Side-chain changes in a minibinder against a Rhynchosporium protein

Target, a Rhynchosporium sequence related to serine proteinase inhibitor IA-2, possibly a single domain: MKFTIFSVLALATAALAVTTPQKSIIVSWPDNTPSHIITEAMDKIKAAGGMITHEYKLIQGFAAQCPVKFLQEFRITGTEWNMAVEEDQMVSINSGS

Starting minibinder, 92 residues: SMEEDLRALLEVLRQMGLDVSAEELLEMRRQVLAEFGSSPPYREAANRAWREATRILREAKRDGMRVSSDEARRSIGILLRMAAREARRAHQ

Computed backbone of the complex, before any changes:
């Protein structure tokens, strides 16, 4: 019987790298936007496998890591409320055309 | 004017003890204009964004809100880009 502890570690690391490519985004709304719209947007990102990295005090908005696959759908959900999504100037993966 | 709007924003930042310089504000503006365009609609949008930032900061000061320099800087950048996108939509 062999002990291959280092093989288990390598597999776990590789699995994390493949599953959900993320983009750093900044999301904002006009200052008269109802607060539940902002909360629901944060919940949608979390439900899609993203995370909220900062909640702004001066403006109605937040910074998040958002799954790349969800980003287009997320932008569409915000059009009713004039939601703006900016991609942060972090290193982006080269996904090609 | 751009100069009047910059001066008003710098004054409220100073009153709140926030470390955001004229050079940083001008650089953020330059970056937005380089990305979106520097024609009059985009220059007017940048001025409007600075006036909006000034208004928001004055309200935060009146409300006793604790605001970091980083939050102010980031929020000003967001407002500049928001106004530029609105100008692009109106121009198209």
């Amino acid at each position: 019987m062999k002990f291959t502890i280092f093989s288990v570690l390598a597999l776990a690391t590789a699995a994390l790298a493949v599953t959900t490519p993320q983009k750093s985004i900044i999301v904002s709304w006009p200052d008269n936007t109802p607060s539940h719209i902002i909360t629901e947007a944060m919940d949608k990102i979390k439900a899609a496998g993203g995370m909220i990295t900062h909640e702004y005090k001066l403006i109605q908005g937040f910074a998040a890591q958002c799954p790349v696959k969800f980003l287009q759908e997320f932008r569409i959900t915000g059009t009713e409320w004039n939601m703006a999504v900016e991609e942060d100037q972090m290193v982006s993966i080269n996904s090609g055309s | 004017s751009m100069e009047e709007d910059l001066r008003a924003l710098l004054e409220v930042l100073r009153q709140m003890g926030l470390d955001v310089s004229a050079e940083e504000l001008l650089e953020m503006r330059r970056q937005v204009l380089a990305e979106f365009g520097s024609s009059p609609p985009y220059r007017e949008a940048a001025n409007r964004a600075w006036r909006e930032a000034t208004r928001i900061l004055r309200e935060a000061k009146r409300d006793g809100m604790r605001v970091s320099s980083d939050e102010a800087r980031r929020s000003i950048g967001i407002l500049l880009r928001m106004a530029a996108r609105e100008a692009r939509r109106a121009h198209q």

The site combines target strand residues I26, S28, H54, A84 and E86 with loop residues W29, P30, D31, Y56, K57, L58, I59 and N82. The binder meets it with helix 3, helix 4 and the loop between them. All structures and effects here come from a prediction model, not from measurement, and real binding may differ. Each mutant carries one change to the binder and is compared with the incumbent, the best design so far.

1. What does R74Q, in helix 4, do to the starting design? Predicted affinity increases. The arginine rests against target Y56, and glutamine keeps that contact while adding a hydrogen bond to the tyrosine. Nearby, binder S75 gains a contact with target I59. The shorter, neutral side chain probably places its polar end better for Y56. This mutant becomes the incumbent.

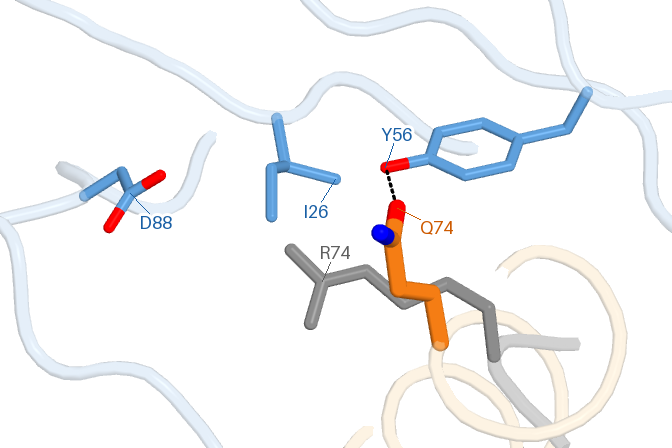
R74Q with target I26, Y56 and D88, showing the old side chain in gray, the new one in orange and target residues in blue. Throughout, dashed lines are the polar contacts of just the one model drawn; some don't hold up in repeat predictions, and the text doesn't count them.

2. How does P40E, in helix 3, compare? Predicted affinity is essentially unchanged. Proline and glutamate differ in both charge and backbone freedom, but neither makes lasting contact with the target here. The incumbent keeps P40.

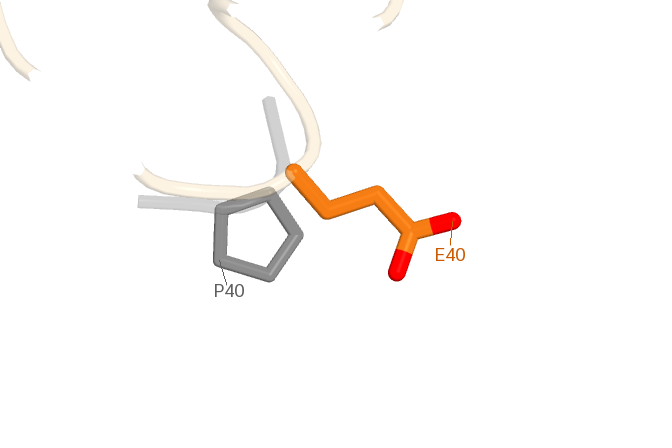
P40E, with no target residue near enough to draw.

3. What follows from reversing a charge in helix 2 with E35R? The mutant is predicted to bind about as tightly as the incumbent. Neither side chain settles against the target, so the new positive charge presumably has no partner there. E35 stays.

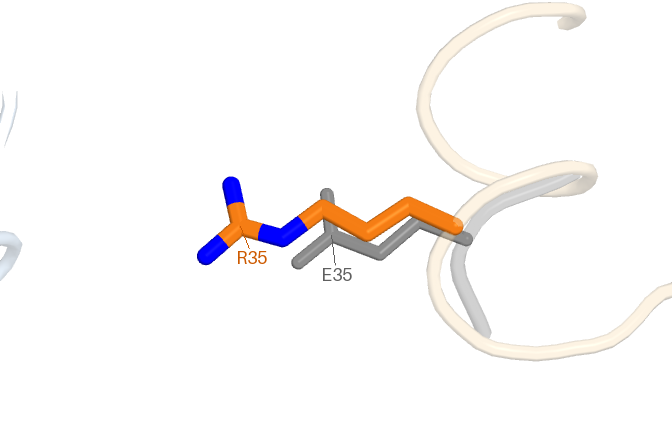
E35R, with no target residue within drawing range.

4. What is the effect of L57R, in helix 3? Predicted affinity decreases sharply, and the change is dropped. Binder L57 lies against target L58, a pairing of two hydrocarbon side chains. With arginine, the model cannot place the binder reliably, so the new contacts are unknown. A likely cause is the cost of shielding a charged group from water in a hydrophobic patch.

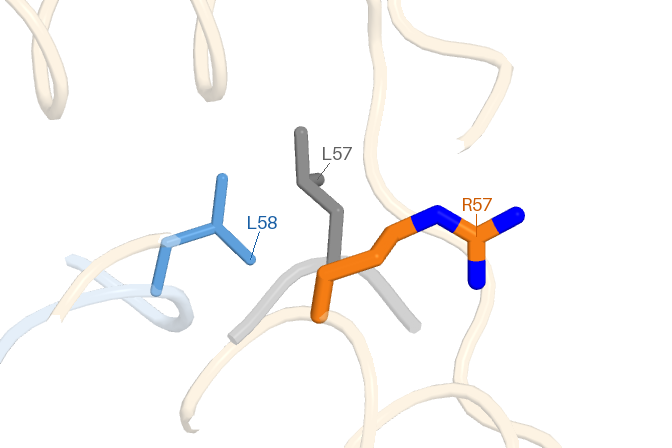
L57R beside target L58.

5. How does E71S, in helix 4, fare? It is predicted to bind far more weakly, so E71 remains. The glutamate hydrogen-bonds to target H54 and to the backbone of target K57 and L58, while lying along Y56, K57 and L58. The serine mutant has no trustworthy bound arrangement. Its short side chain probably cannot span this network or replace a carboxylate as an acceptor for backbone NH groups.

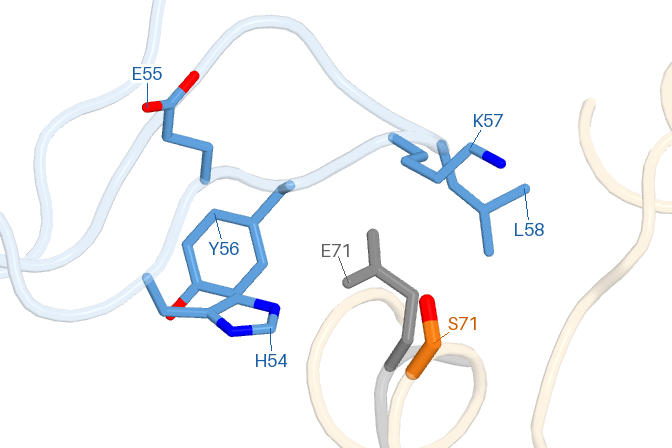
E71S with target H54, E55, Y56, K57 and L58.

6. What about asparagine at the same position, E71N? This change is computed to be strongly unfavorable and is set aside. Again, the binder's placement is uncertain. Asparagine can form hydrogen bonds, but it is neutral and one carbon shorter than glutamate. Polarity alone seems insufficient to engage target H54 and the loop backbone, although these mutants do not separate reach from charge.

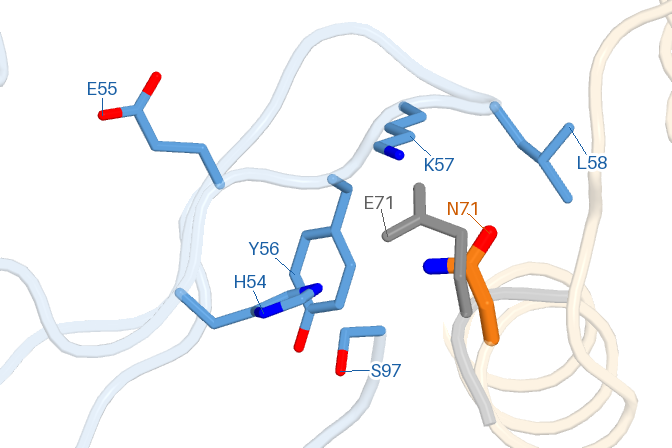
E71N with target H54, E55, Y56, K57, L58 and S97.

7. Where does E24K, in helix 2, leave the design? Predicted affinity stays about level. Neither the glutamate nor the lysine touches the target consistently, which probably explains why the sign of the charge matters so little. The incumbent is retained.

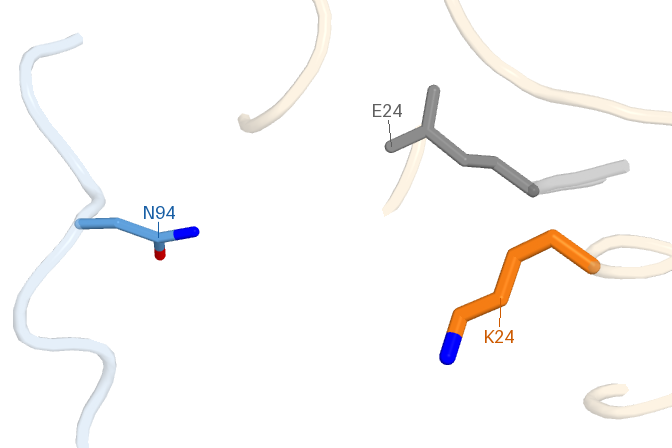
E24K with target N94.

8. What happens with R66F, in the binder's loop between helices 3 and 4? The mutant is predicted to bind more weakly and is not kept. Both residues make a backbone hydrogen bond to target K57, so the contacts do not explain the loss. One possibility is that a water-loving side chain suits this loop better than an aromatic ring.

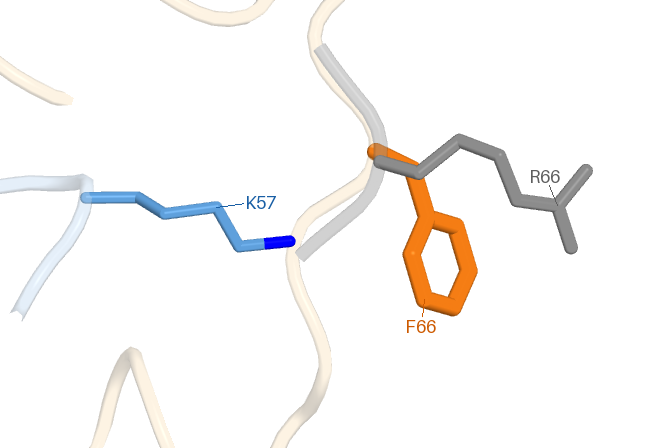
R66F beside target K57.

9. How does an aromatic residue do in E71F? Predicted affinity decreases steeply, and the model finds no dependable way to dock the mutant. The phenylalanine side chain offers plenty of surface but cannot reproduce the glutamate's hydrogen bonds to target H54, K57 and L58. With small, polar and aromatic replacements all failing, the position appears to need glutamate's combination of reach and acceptor atoms. E71 stays.

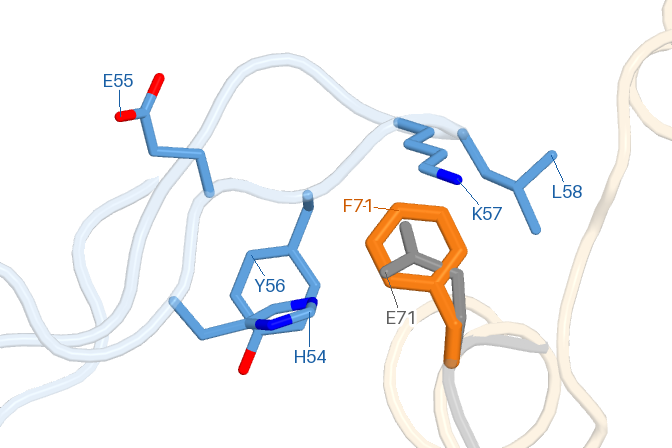
E71F laid onto the earlier design's pose, with target H54, E55, Y56, K57 and L58.

10. What comes of M82R, in helix 4? The mutant is predicted to bind more tightly. Methionine leans on target W29. Arginine keeps that contact, also lies against target S28, and hydrogen-bonds to the S28 side chain and to the backbone of target S28 and N82. Its long stem can presumably stand in for methionine while its tip donates to oxygen atoms that methionine leaves unused. Elsewhere, binder E52 is no longer close to the like-charged target D31, and binder S75 loses its contact with target I59. The incumbent now carries R74Q/M82R.

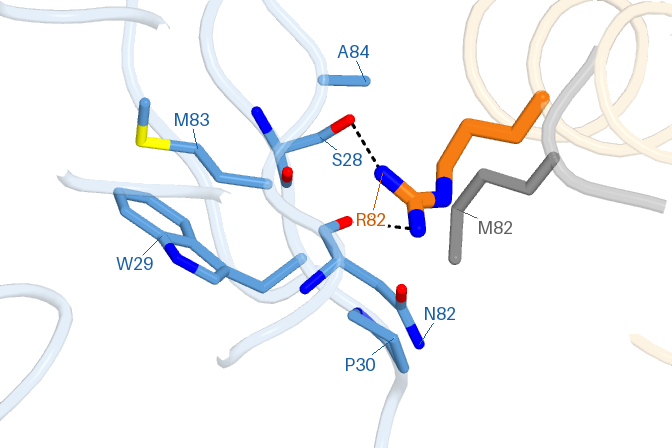
M82R with target S28, W29, P30, N82, M83 and A84.

11. How does I56K, in helix 3, compare with this incumbent? Predicted affinity hardly moves. Isoleucine sits against target L58, whereas lysine forms a salt bridge with target D31, hydrogen-bonds to the L58 backbone and touches I59. Binder E52 also comes close to D31 again. That repulsion, the lost hydrophobic contact and the cost of taking lysine out of water may offset the new bonds. I56 is kept.

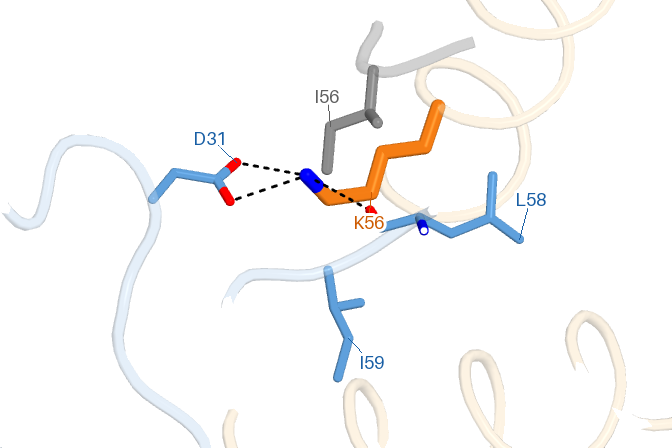
I56K with target D31, L58 and I59.

12. What does L57H do in helix 3? It is computed to be unfavorable, and the leucine stays. Histidine still contacts target L58, so the loss probably reflects the quality of that contact: a flat, polar ring is a poorer partner for leucine than another aliphatic chain. Together with L57R, this suggests that the position prefers a nonpolar side chain.

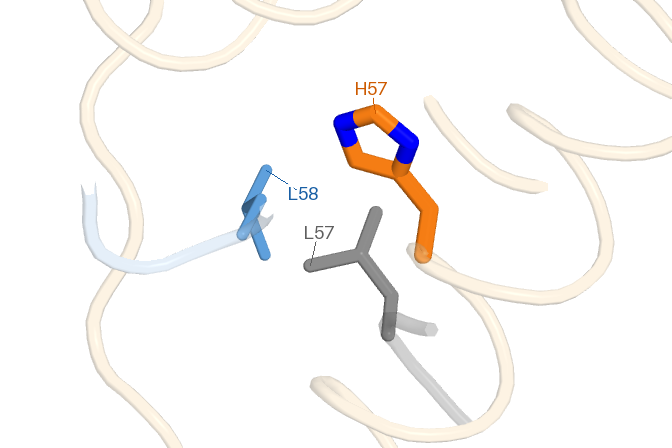
L57H beside target L58.

13. What is the result of R81H, in helix 4? Predicted affinity decreases. Arginine both lies against target E86 and forms a salt bridge with it, while histidine only touches it. Being shorter and mostly uncharged at neutral pH, histidine likely cannot supply the attraction this glutamate invites. R81 remains.

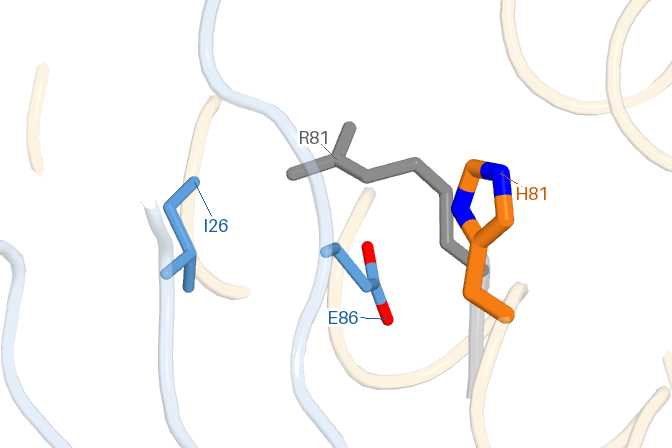
R81H with target I26 and E86.

14. One helical turn along, how does R85Y fare? The mutant is predicted to bind more weakly, leaving the incumbent in place. Binder R85 also forms a salt bridge with target E86, and tyrosine replaces it with simple surface contact. As at position 81, touching the carboxylate seems to be worth less than pairing with its charge.

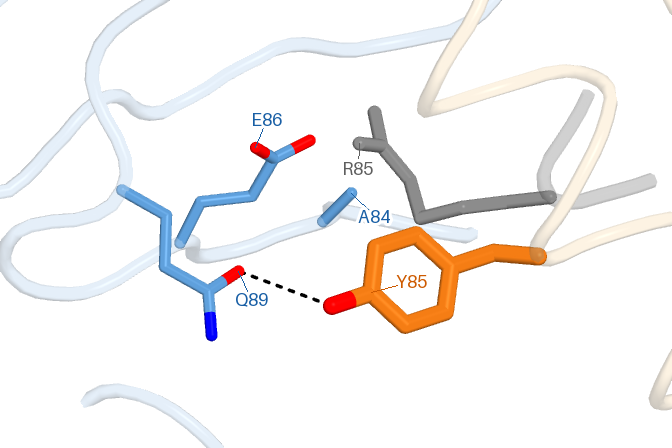
R85Y with target A84, E86 and Q89.

15. What does A72K, in helix 4, bring? The change is computed to be roughly neutral and is not adopted. Alanine only grazes target L58, and lysine does no more. Although it follows E71 in sequence, this position probably points far enough toward solvent to accommodate a long, charged side chain.

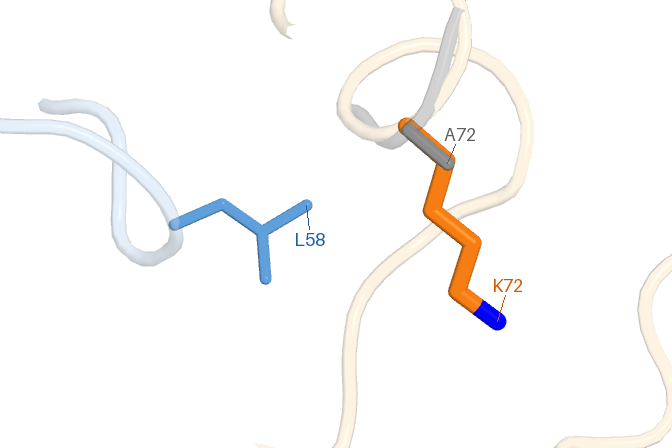
A72K beside target L58, with the old binder laid onto the new pose.

16. What is the effect of F36Y, in helix 2? Predicted affinity is much the same. The change adds a hydroxyl to the ring, but neither residue has a persistent contact with the target. F36 is retained.

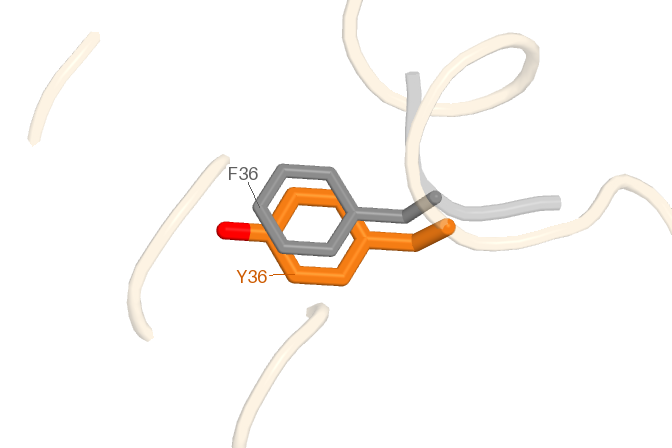
F36Y, with no target residue close enough to show.

17. What follows from E52K, in helix 3? The mutant is predicted to bind about as well as the incumbent, so E52 stays. The glutamate makes only marginal contact with target D31, and lysine forms a salt bridge with it. There may be little repulsion left to relieve, and water tends to screen exposed ion pairs. As with I56K, a new bridge to D31 brings no clear predicted gain.

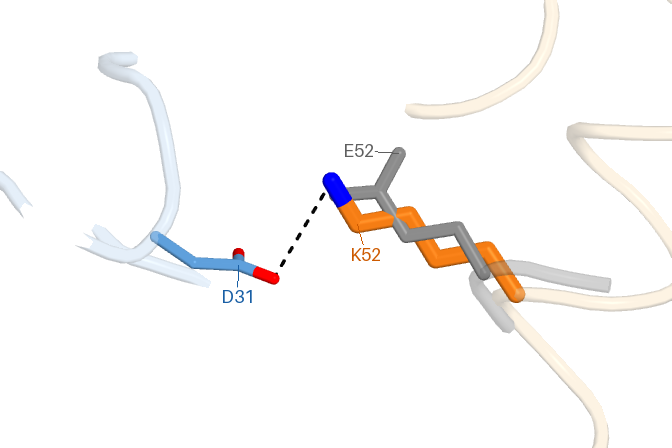
E52K beside target D31.

The best design overall is R74Q/M82R. It is predicted to bind far more tightly than the starting design, and its interface is modelled with confidence.

Final sequence: SMEEDLRALLEVLRQMGLDVSAEELLEMRRQVLAEFGSSPPYREAANRAWREATRILREAKRDGMRVSSDEARQSIGILLRRAAREARRAHQ

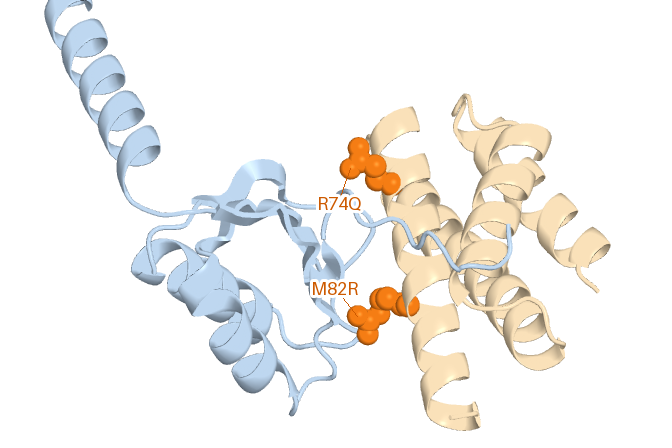
The final complex, with the target in pale blue, the binder in pale orange and the side chains changed by R74Q/M82R as orange spheres.

The predictions favor a binder that grips the target's Y56–I59 loop with both hydrogen bonds and hydrophobic contacts. Binder position 71 calls for glutamate, which reaches target H54 and the loop backbone. Position 57 suits an aliphatic residue such as leucine against target L58, and position 74 does better with glutamine than arginine beside target Y56. Around them, binder I56, V67 and S75 contact L58, M65 contacts K57, L79 contacts I59, and I78 spans I26, Y56 and I59. Of these supporting residues, only I56 is tested.

Further along helix 4, the predictions favor arginines: at 82 to lie against target W29 and hydrogen-bond to S28 and N82, and at 81 and 85 to pair with target E86. Target D31 forms a salt bridge with binder R55 in the final model, but lysine at 52 or 56 offers no clear advantage, and the changes at 24, 35, 36, 40 and 72 make little difference. The models argue most strongly against replacing E71 or putting arginine at 57, and also against histidine at 57, phenylalanine at 66, and giving up either positive charge facing E86.